The target was a nucleotidyltransferase domain-containing protein from Thermosulfurimonas.

Target sequence: MDLNLEPYIQTVRELKPYFENWEEILREFLRLWISKGYPGVKLLVFGSILSGKAHPALSDIDVLILAPEGLSPAEIRRLWLSEFRKRHPFHPFEFHFADSELLKNWYSRFVKDWHEIRLDKEDRSENNPDRGGP

Starting minibinder sequence: MKELLKEIFELENEIDESYKAAKSAEELRKLKKEFVEIIEEKQEEILEKAENEEERAIVRYLMALMGILAVRMFNRGIEDEELAEDERQ

Structure prediction before any mutation:
Amino acid sequence: MDLNLEPYIQTVRELKPYFENWEEILREFLRLWISKGYPGVKLLVFGSILSGKAHPALSDIDVLILAPEGLSPAEIRRLWLSEFRKRHPFHPFEFHFADSELLKNWYSRFVKDWHEIRLDKEDRSENNPDRGGP
Amino acid sequence: MKELLKEIFELENEIDESYKAAKSAEELRKLKKEFVEIIEEKQEEILEKAENEEERAIVRYLMALMGILAVRMFNRGIEDEELAEDERQ
Repeated sequence: MDLNLEPYIQTVRELKPYFENWEEILREFLRLWISKGYPGVKLLVFGSILSGKAHPALSDIDVLILAPEGLSPAEIRRLWLSEFRKRHPFHPFEFHFADSELLKNWYSRFVKDWHEIRLDKEDRSENNPDRGGP
Repeated sequence: MKELLKEIFELENEIDESYKAAKSAEELRKLKKEFVEIIEEKQEEILEKAENEEERAIVRYLMALMGILAVRMFNRGIEDEELAEDERQ
């Protein structure tokens, strides 16, 4: 029996960049999100992708999107998925939308390791400046 | 080989039927995790029945493709169902 591997090979080619470059893909999308004037969110990656136990054919990439104070996770979900699907219609992320209460009371009980997607080194270089600084 | 393929396609049908029967995003998330485990266990079981390396290669290929497509289906379904649940609130 001659087995046609092309569908499998093509699917793996579509997924491989996400599993290899998920951090930069998410960072670039967060830049786009901000440039379009959407509300600030925190992106917190967790799960098997961080532990190196991700199974290439059976895993996805868990990402928690933390809604800013005063905004509902449902509104962020609507906006996020609308924009994300335009660029990544067949993405392998599992998005979780939460407010600080859900993060504290549910996700933090079961998730021990988080990786936050951060932007812009210039923002990170502004530490707690001394009030009387020289 | 026909028996190995039958087991694989029966699992695929079970996954599709369970997906269609799910009634919430939470249920879809639970089913996805359960079927990922079932696929892993079933792959090992079916590979033990394979008689040669050609059969093992076919099983690995089909099970991997089934897993990728199932996870993709569940993830899109979860997103769609969460959006729909939001609108019903």

All structures and binding effects described here were computed, and only experiments could confirm them.

With R29G+L65V, the modelled interface deteriorated sharply. In the binder's second helix, R29 had formed a salt bridge with target E94 and hydrogen bonds to H96 and the F95 backbone, all lost with glycine. In the third helix, V65 still touched target Y8, as leucine had, though nearby contacts rearranged. The lost polar links may explain the drop, but neither substitution was tested alone.

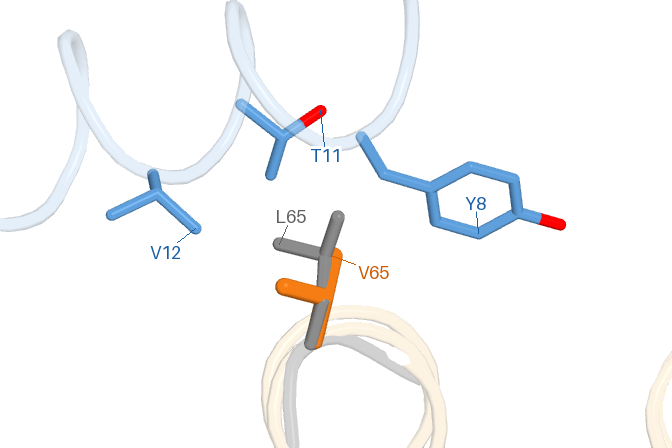
L65V near target Y8, T11 and V12, with the old binder overlaid on the new pose (old side chain gray, new orange, target residues blue). Dashes in these pictures mark polar contacts in a single prediction; the discussion ignores those that don't recur across predictions.

R29K+E40D gave lower predicted affinity than the starting design. Lysine kept the positive charge but made no lasting target contact, perhaps because it lacks arginine's broad hydrogen-bonding group. Binder D40, also in the second helix, still rested against target L58.

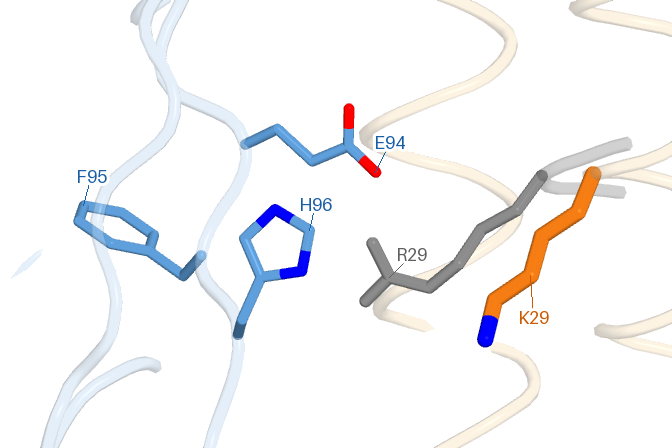
R29K beside target E94, F95 and H96.

For E40H+R76L, predicted affinity was much lower, and the binder could not be placed reliably. Binder E40 had touched target L58. R76, in the third helix, had lain against target R85 despite their like charges and hydrogen-bonded to the P89 backbone. Leucine would remove the repulsion, but its side chain cannot make that bond.

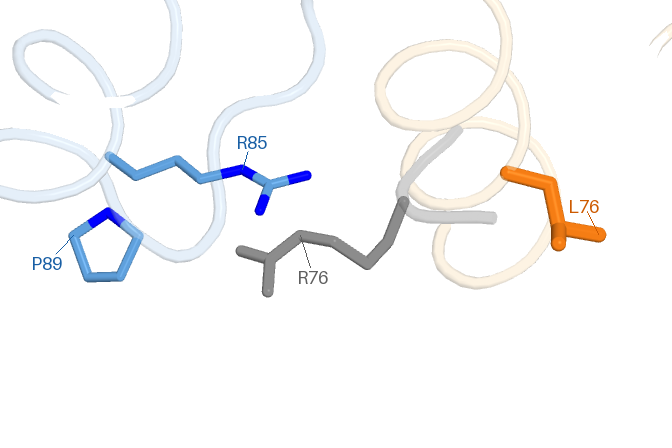
R76L, overlaid on the earlier pose, near target R85 and P89.

R29N+E54D made the modelled interface deteriorate greatly, leaving no trustworthy pose. Asparagine was probably too short to reproduce the links from binder R29 to target E94, F95 and H96. Binder E54 had made no regular target contact, although an indirect effect there remained possible.

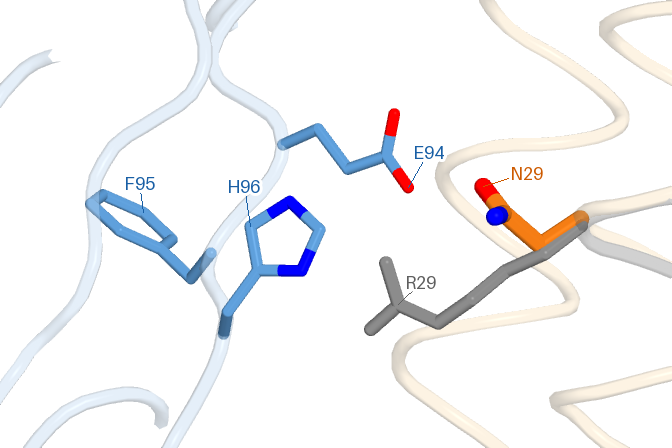
R29N, overlaid on the earlier pose, near target E94, F95 and H96.

With L5V+R72I, the modelled interface improved, and this became the working design. In the binder's third helix, R72 had paired with target E14 and touched F90. Isoleucine gave up the salt bridge but nestled among target L15, F90, H91 and P92, a largely nonpolar patch that plausibly suited it better. In the first helix, binder V5 reached target L3, where leucine had made no lasting contact.

The pose also shifted, bringing binder Y61 and L65 against target V12. Binder R29 lost its salt bridge to target E94, so that link was evidently dispensable in this arrangement.

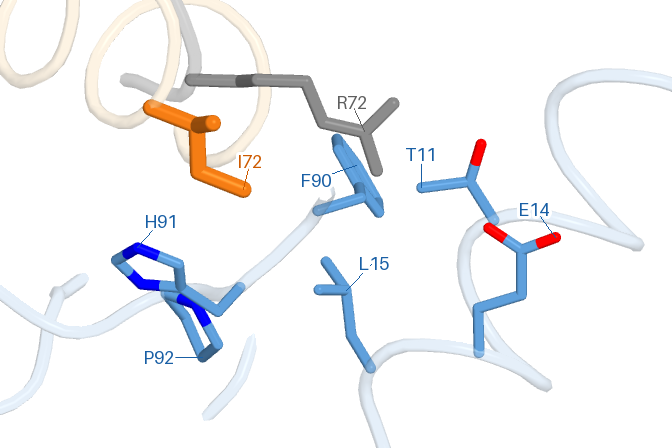
R72I among target T11, E14, L15, F90, H91 and P92.

Predicted affinity was far lower for G67M+R76E+E79M, whose position on the target was uncertain. Binder G67 had only grazed target A57, and methionine may have crowded that spot. Glutamate at 76 might have attracted target R85, but could not donate arginine's hydrogen bond to the P89 backbone. Binder E79 had touched target L81 and formed a salt bridge with R85, which methionine could not replace.

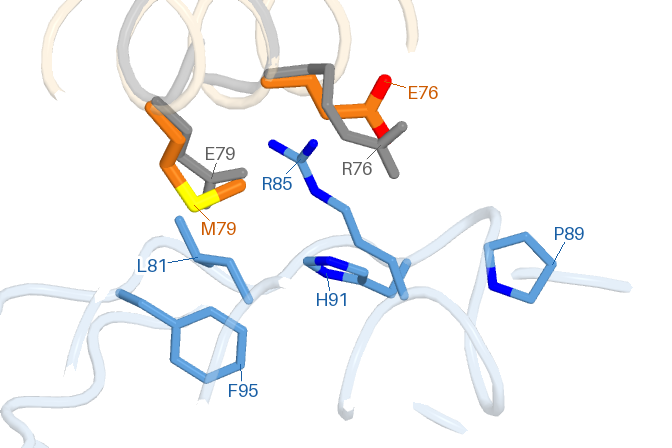
R76E and E79M, overlaid on the earlier pose, near target L81, R85 and P89.

V71A+E79K+E82V also caused a large deterioration of the modelled interface, with no dependable pose. Alanine shortened a binder side chain that had touched target D60. The other substitutions removed acids that had paired with target R85 and R77, and lysine would bring a positive charge to this already basic helix.

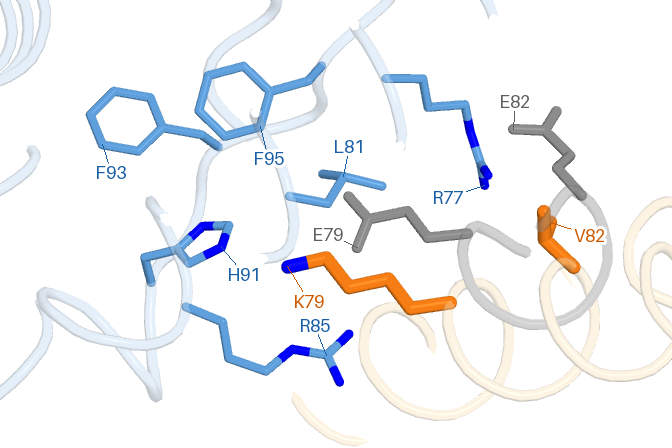
E79K and E82V near target R77, L81 and R85.

G67Y+R76W+E79V left predicted affinity much lower and the binding pose unresolved. Binder position 67 again gained bulk near target A57, while the arginine that had bonded to target P89 and the glutamate that had paired with R85 were replaced. Crowding and lost polar contacts were both plausible causes.

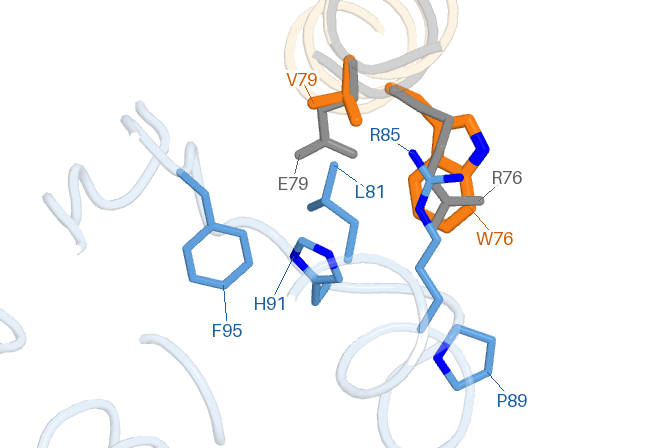
R76W and E79V, overlaid on the earlier pose, near target L81, R85 and P89.

The modelled interface deteriorated markedly with L83V+D86I, near the end of the binder's third helix. L83 had sat against target R78 and L81, which the shorter valine hardly reached. D86 had formed a salt bridge with target R77, whereas isoleucine merely brushed A74 and R77. Both reach and charge appeared to matter here.

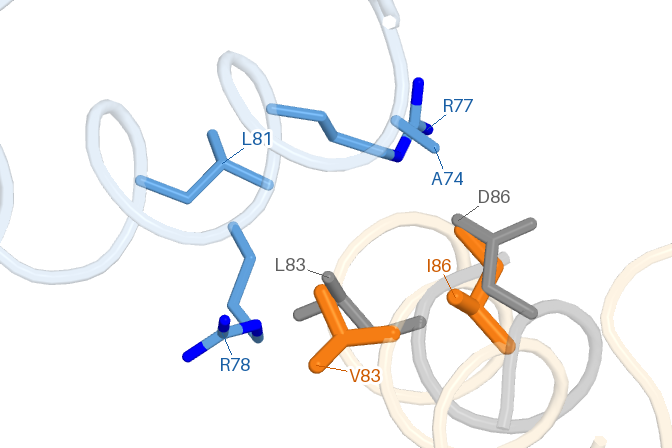
L83V and D86I beside target A74, R77, R78 and L81.

K32H+L62Y produced far lower predicted affinity. From the binder's second helix, K32 had formed salt bridges with target D60 and E94. Histidine, shorter and mostly uncharged, held neither. In the third helix, Y62 kept leucine's contact with target L5 but lost Y8, so the larger ring brought no evident gain.

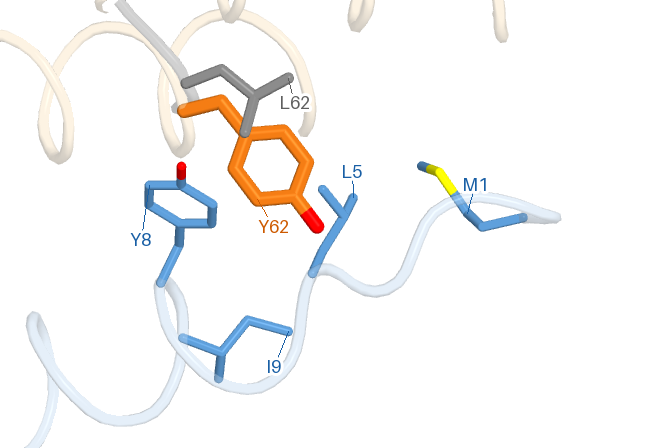
L62Y near target M1, L5, Y8 and I9.

With E12R+K32E, predicted affinity was again much lower. Binder position 12, in the first helix, hydrogen-bonded to target Y8 both before and after. Glutamate at 32, however, lost the salt bridges to target D60 and E94 and would repel those acids. Together with the histidine design, this suggested a need for a long, positive side chain there.

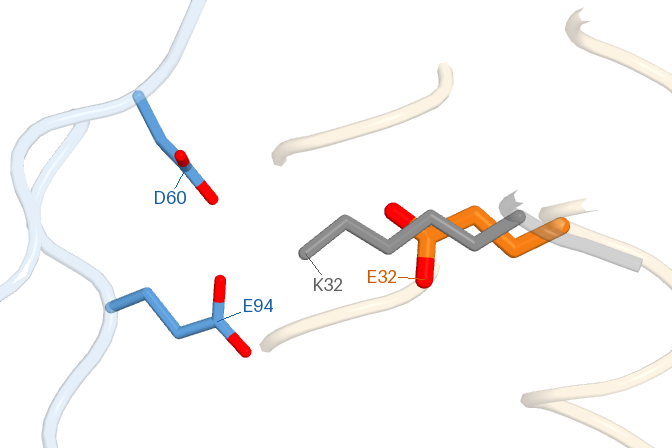
K32E near target D60 and E94.

Y61I+L65Y+V71I gave higher predicted affinity and became the working design, retaining L5V+R72I. All three substitutions lay in the binder's third helix. Position 61 exchanged its contact with target V12 for I9, while Y65 kept Y8 and T11 but left V12. I71 extended valine's contact with target D60 to L58 and S59.

Elsewhere, binder I58 gained target L5 and binder E40 regained target L58, while binder V5 lost target L3. A closer fit along the target's first helix and neighbouring loop was a reasonable inference, though no single substitution could be credited.

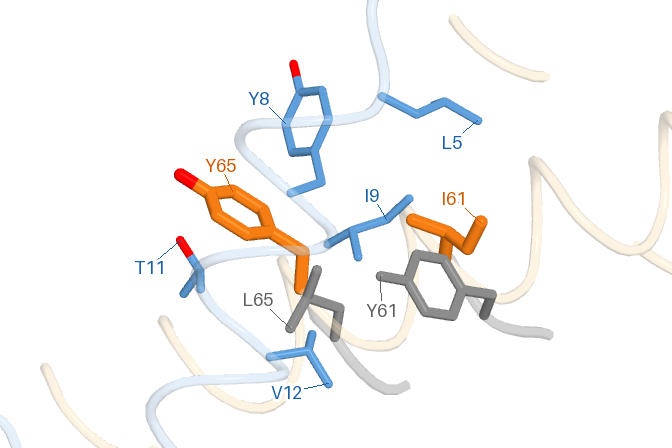
L65Y and Y61I beside target L5, Y8, I9, T11 and V12.

The modelled interface deteriorated with I58V+N75I. The smaller binder V58 only skimmed target L5, which isoleucine had contacted properly. Binder N75 had hydrogen-bonded to target D60 and touched E94, whereas I75 lay against P92 and F93. That new packing, even with binder R29 regaining its salt bridge to target E94, apparently did not cover the losses.

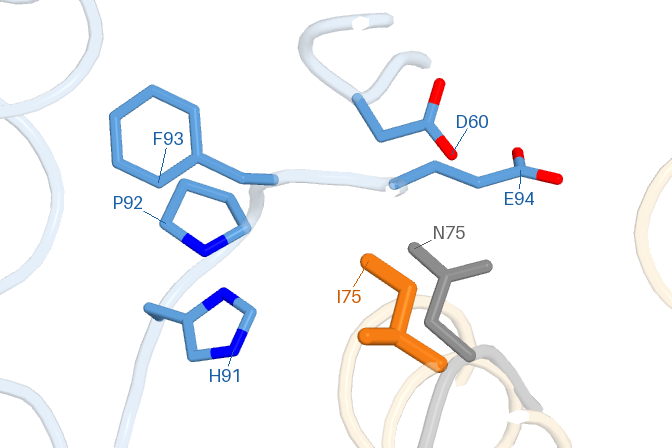
N75I among target D60, H91, P92, F93 and E94.

I61Q+E79P resulted in far lower predicted affinity, with no credible placement of the binder. Glutamine put a polar group where binder I61 had met the nonpolar target I9. Proline removed the acid that had paired with target R85 and may also have distorted the binder's third helix.

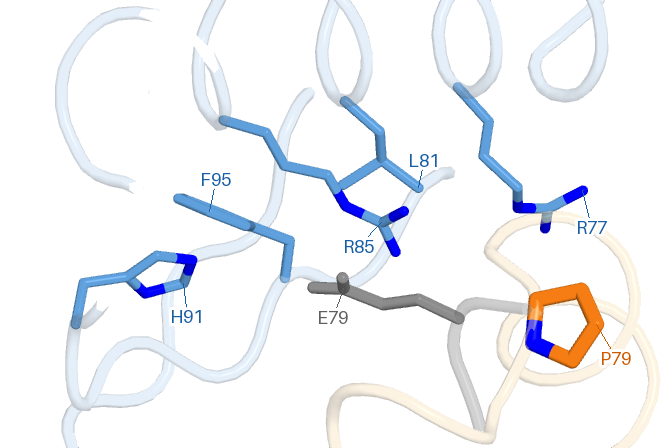
E79P, overlaid on the earlier pose, near target R77, L81 and R85.

Under F9Y+N75D+D86E, the modelled interface deteriorated severely. Binder Y9 gained a hydrogen bond to target Y8, which phenylalanine had scarcely contacted. Binder E86 kept the salt bridge to target R77 but lost A74. The likeliest problem was binder D75, which replaced asparagine's hydrogen bond to target D60 with a negative charge close to both D60 and E94.

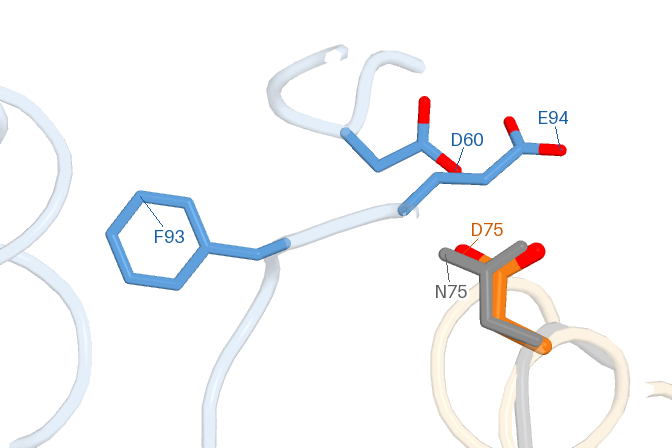
N75D beside target D60, F93 and E94.

Predicted affinity was lower with R76W+E82W. Binder W76 lay against target R85 and P89 and made a backbone hydrogen bond to R85, but lost arginine's bond to P89. Binder W82 touched target R77 and F97, giving up glutamate's salt bridge to R77. Although binder E85 now paired with R77, the added aromatic surface did not seem to repay the original polar contacts.

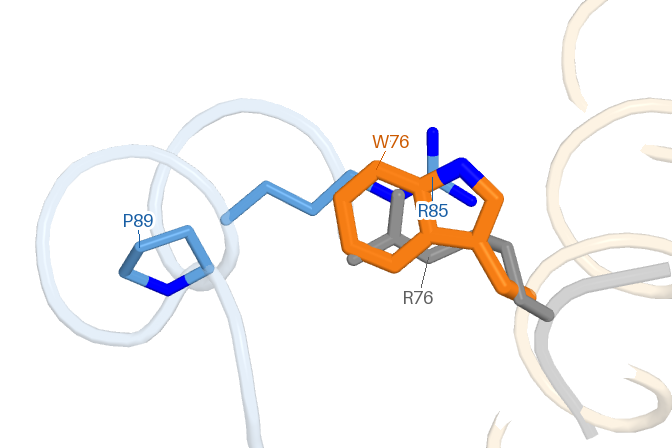
R76W beside target R85 and P89.

L11F+Y65N+I72G made the modelled interface deteriorate. Binder position 11 had no lasting target contact with either residue. N65 still touched target Y8 and T11 and added a hydrogen bond to T11. Glycine at 72, however, abandoned target L15, F90, H91 and P92, and binder I68 lost target F19 and its backbone bond to A57. Emptying that nonpolar patch was the most apparent cost.

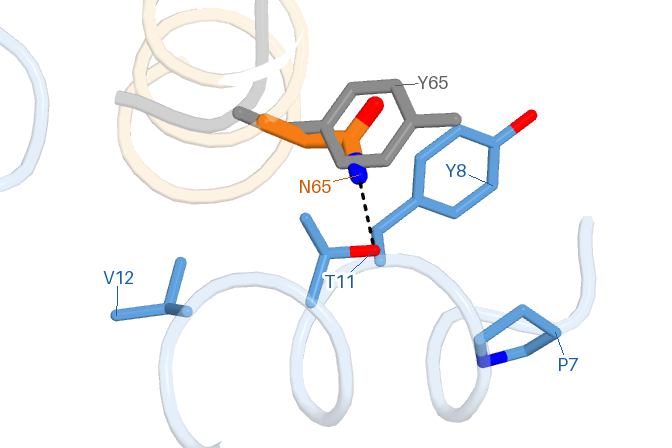
Y65N near target P7, Y8, T11 and V12.

The best design overall carried L5V+Y61I+L65Y+V71I+R72I. Its predicted affinity was far higher than that of the starting design, and its interface was modelled with confidence.

Final sequence: MKELVKEIFELENEIDESYKAAKSAEELRKLKKEFVEIIEEKQEEILEKAENEEERAIVRILMAYMGILAIIMFNRGIEDEELAEDERQ

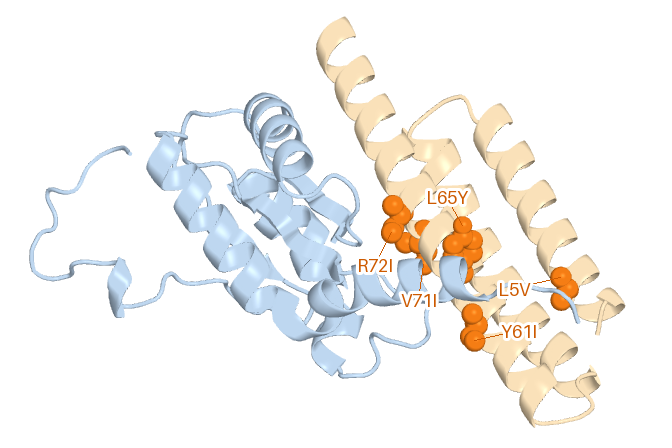
The final complex, with the target pale blue, the binder pale orange and side chains that differ from the start as orange spheres.

The predictions favored a binder whose third helix combined nonpolar packing with well-placed polar groups, although every design changed several positions and individual roles remained inferences. Binder I58, I61, L62 and Y65 covered the target's first helix around L5, Y8, I9 and T11. Binder I68 and I72 supplied branched hydrocarbon to target L15, F19 and the F90–P92 loop, while I71 met the loop at L58–D60.

Around this core, target D60 and E94 favored a long, positive side chain at binder 32 and a neutral hydrogen-bond donor at 75. Target R77 and R85 favored acids at binder 79, 82 and 86, with leucine at 83 reaching target L81 and arginine at 76 bonding to the P89 backbone. The modelled results argued against placing acids beside target D60 and E94, adding bulk at binder 67, shrinking 58, 72 or 83, and trading the salt bridges to the target's arginines for nonpolar bulk.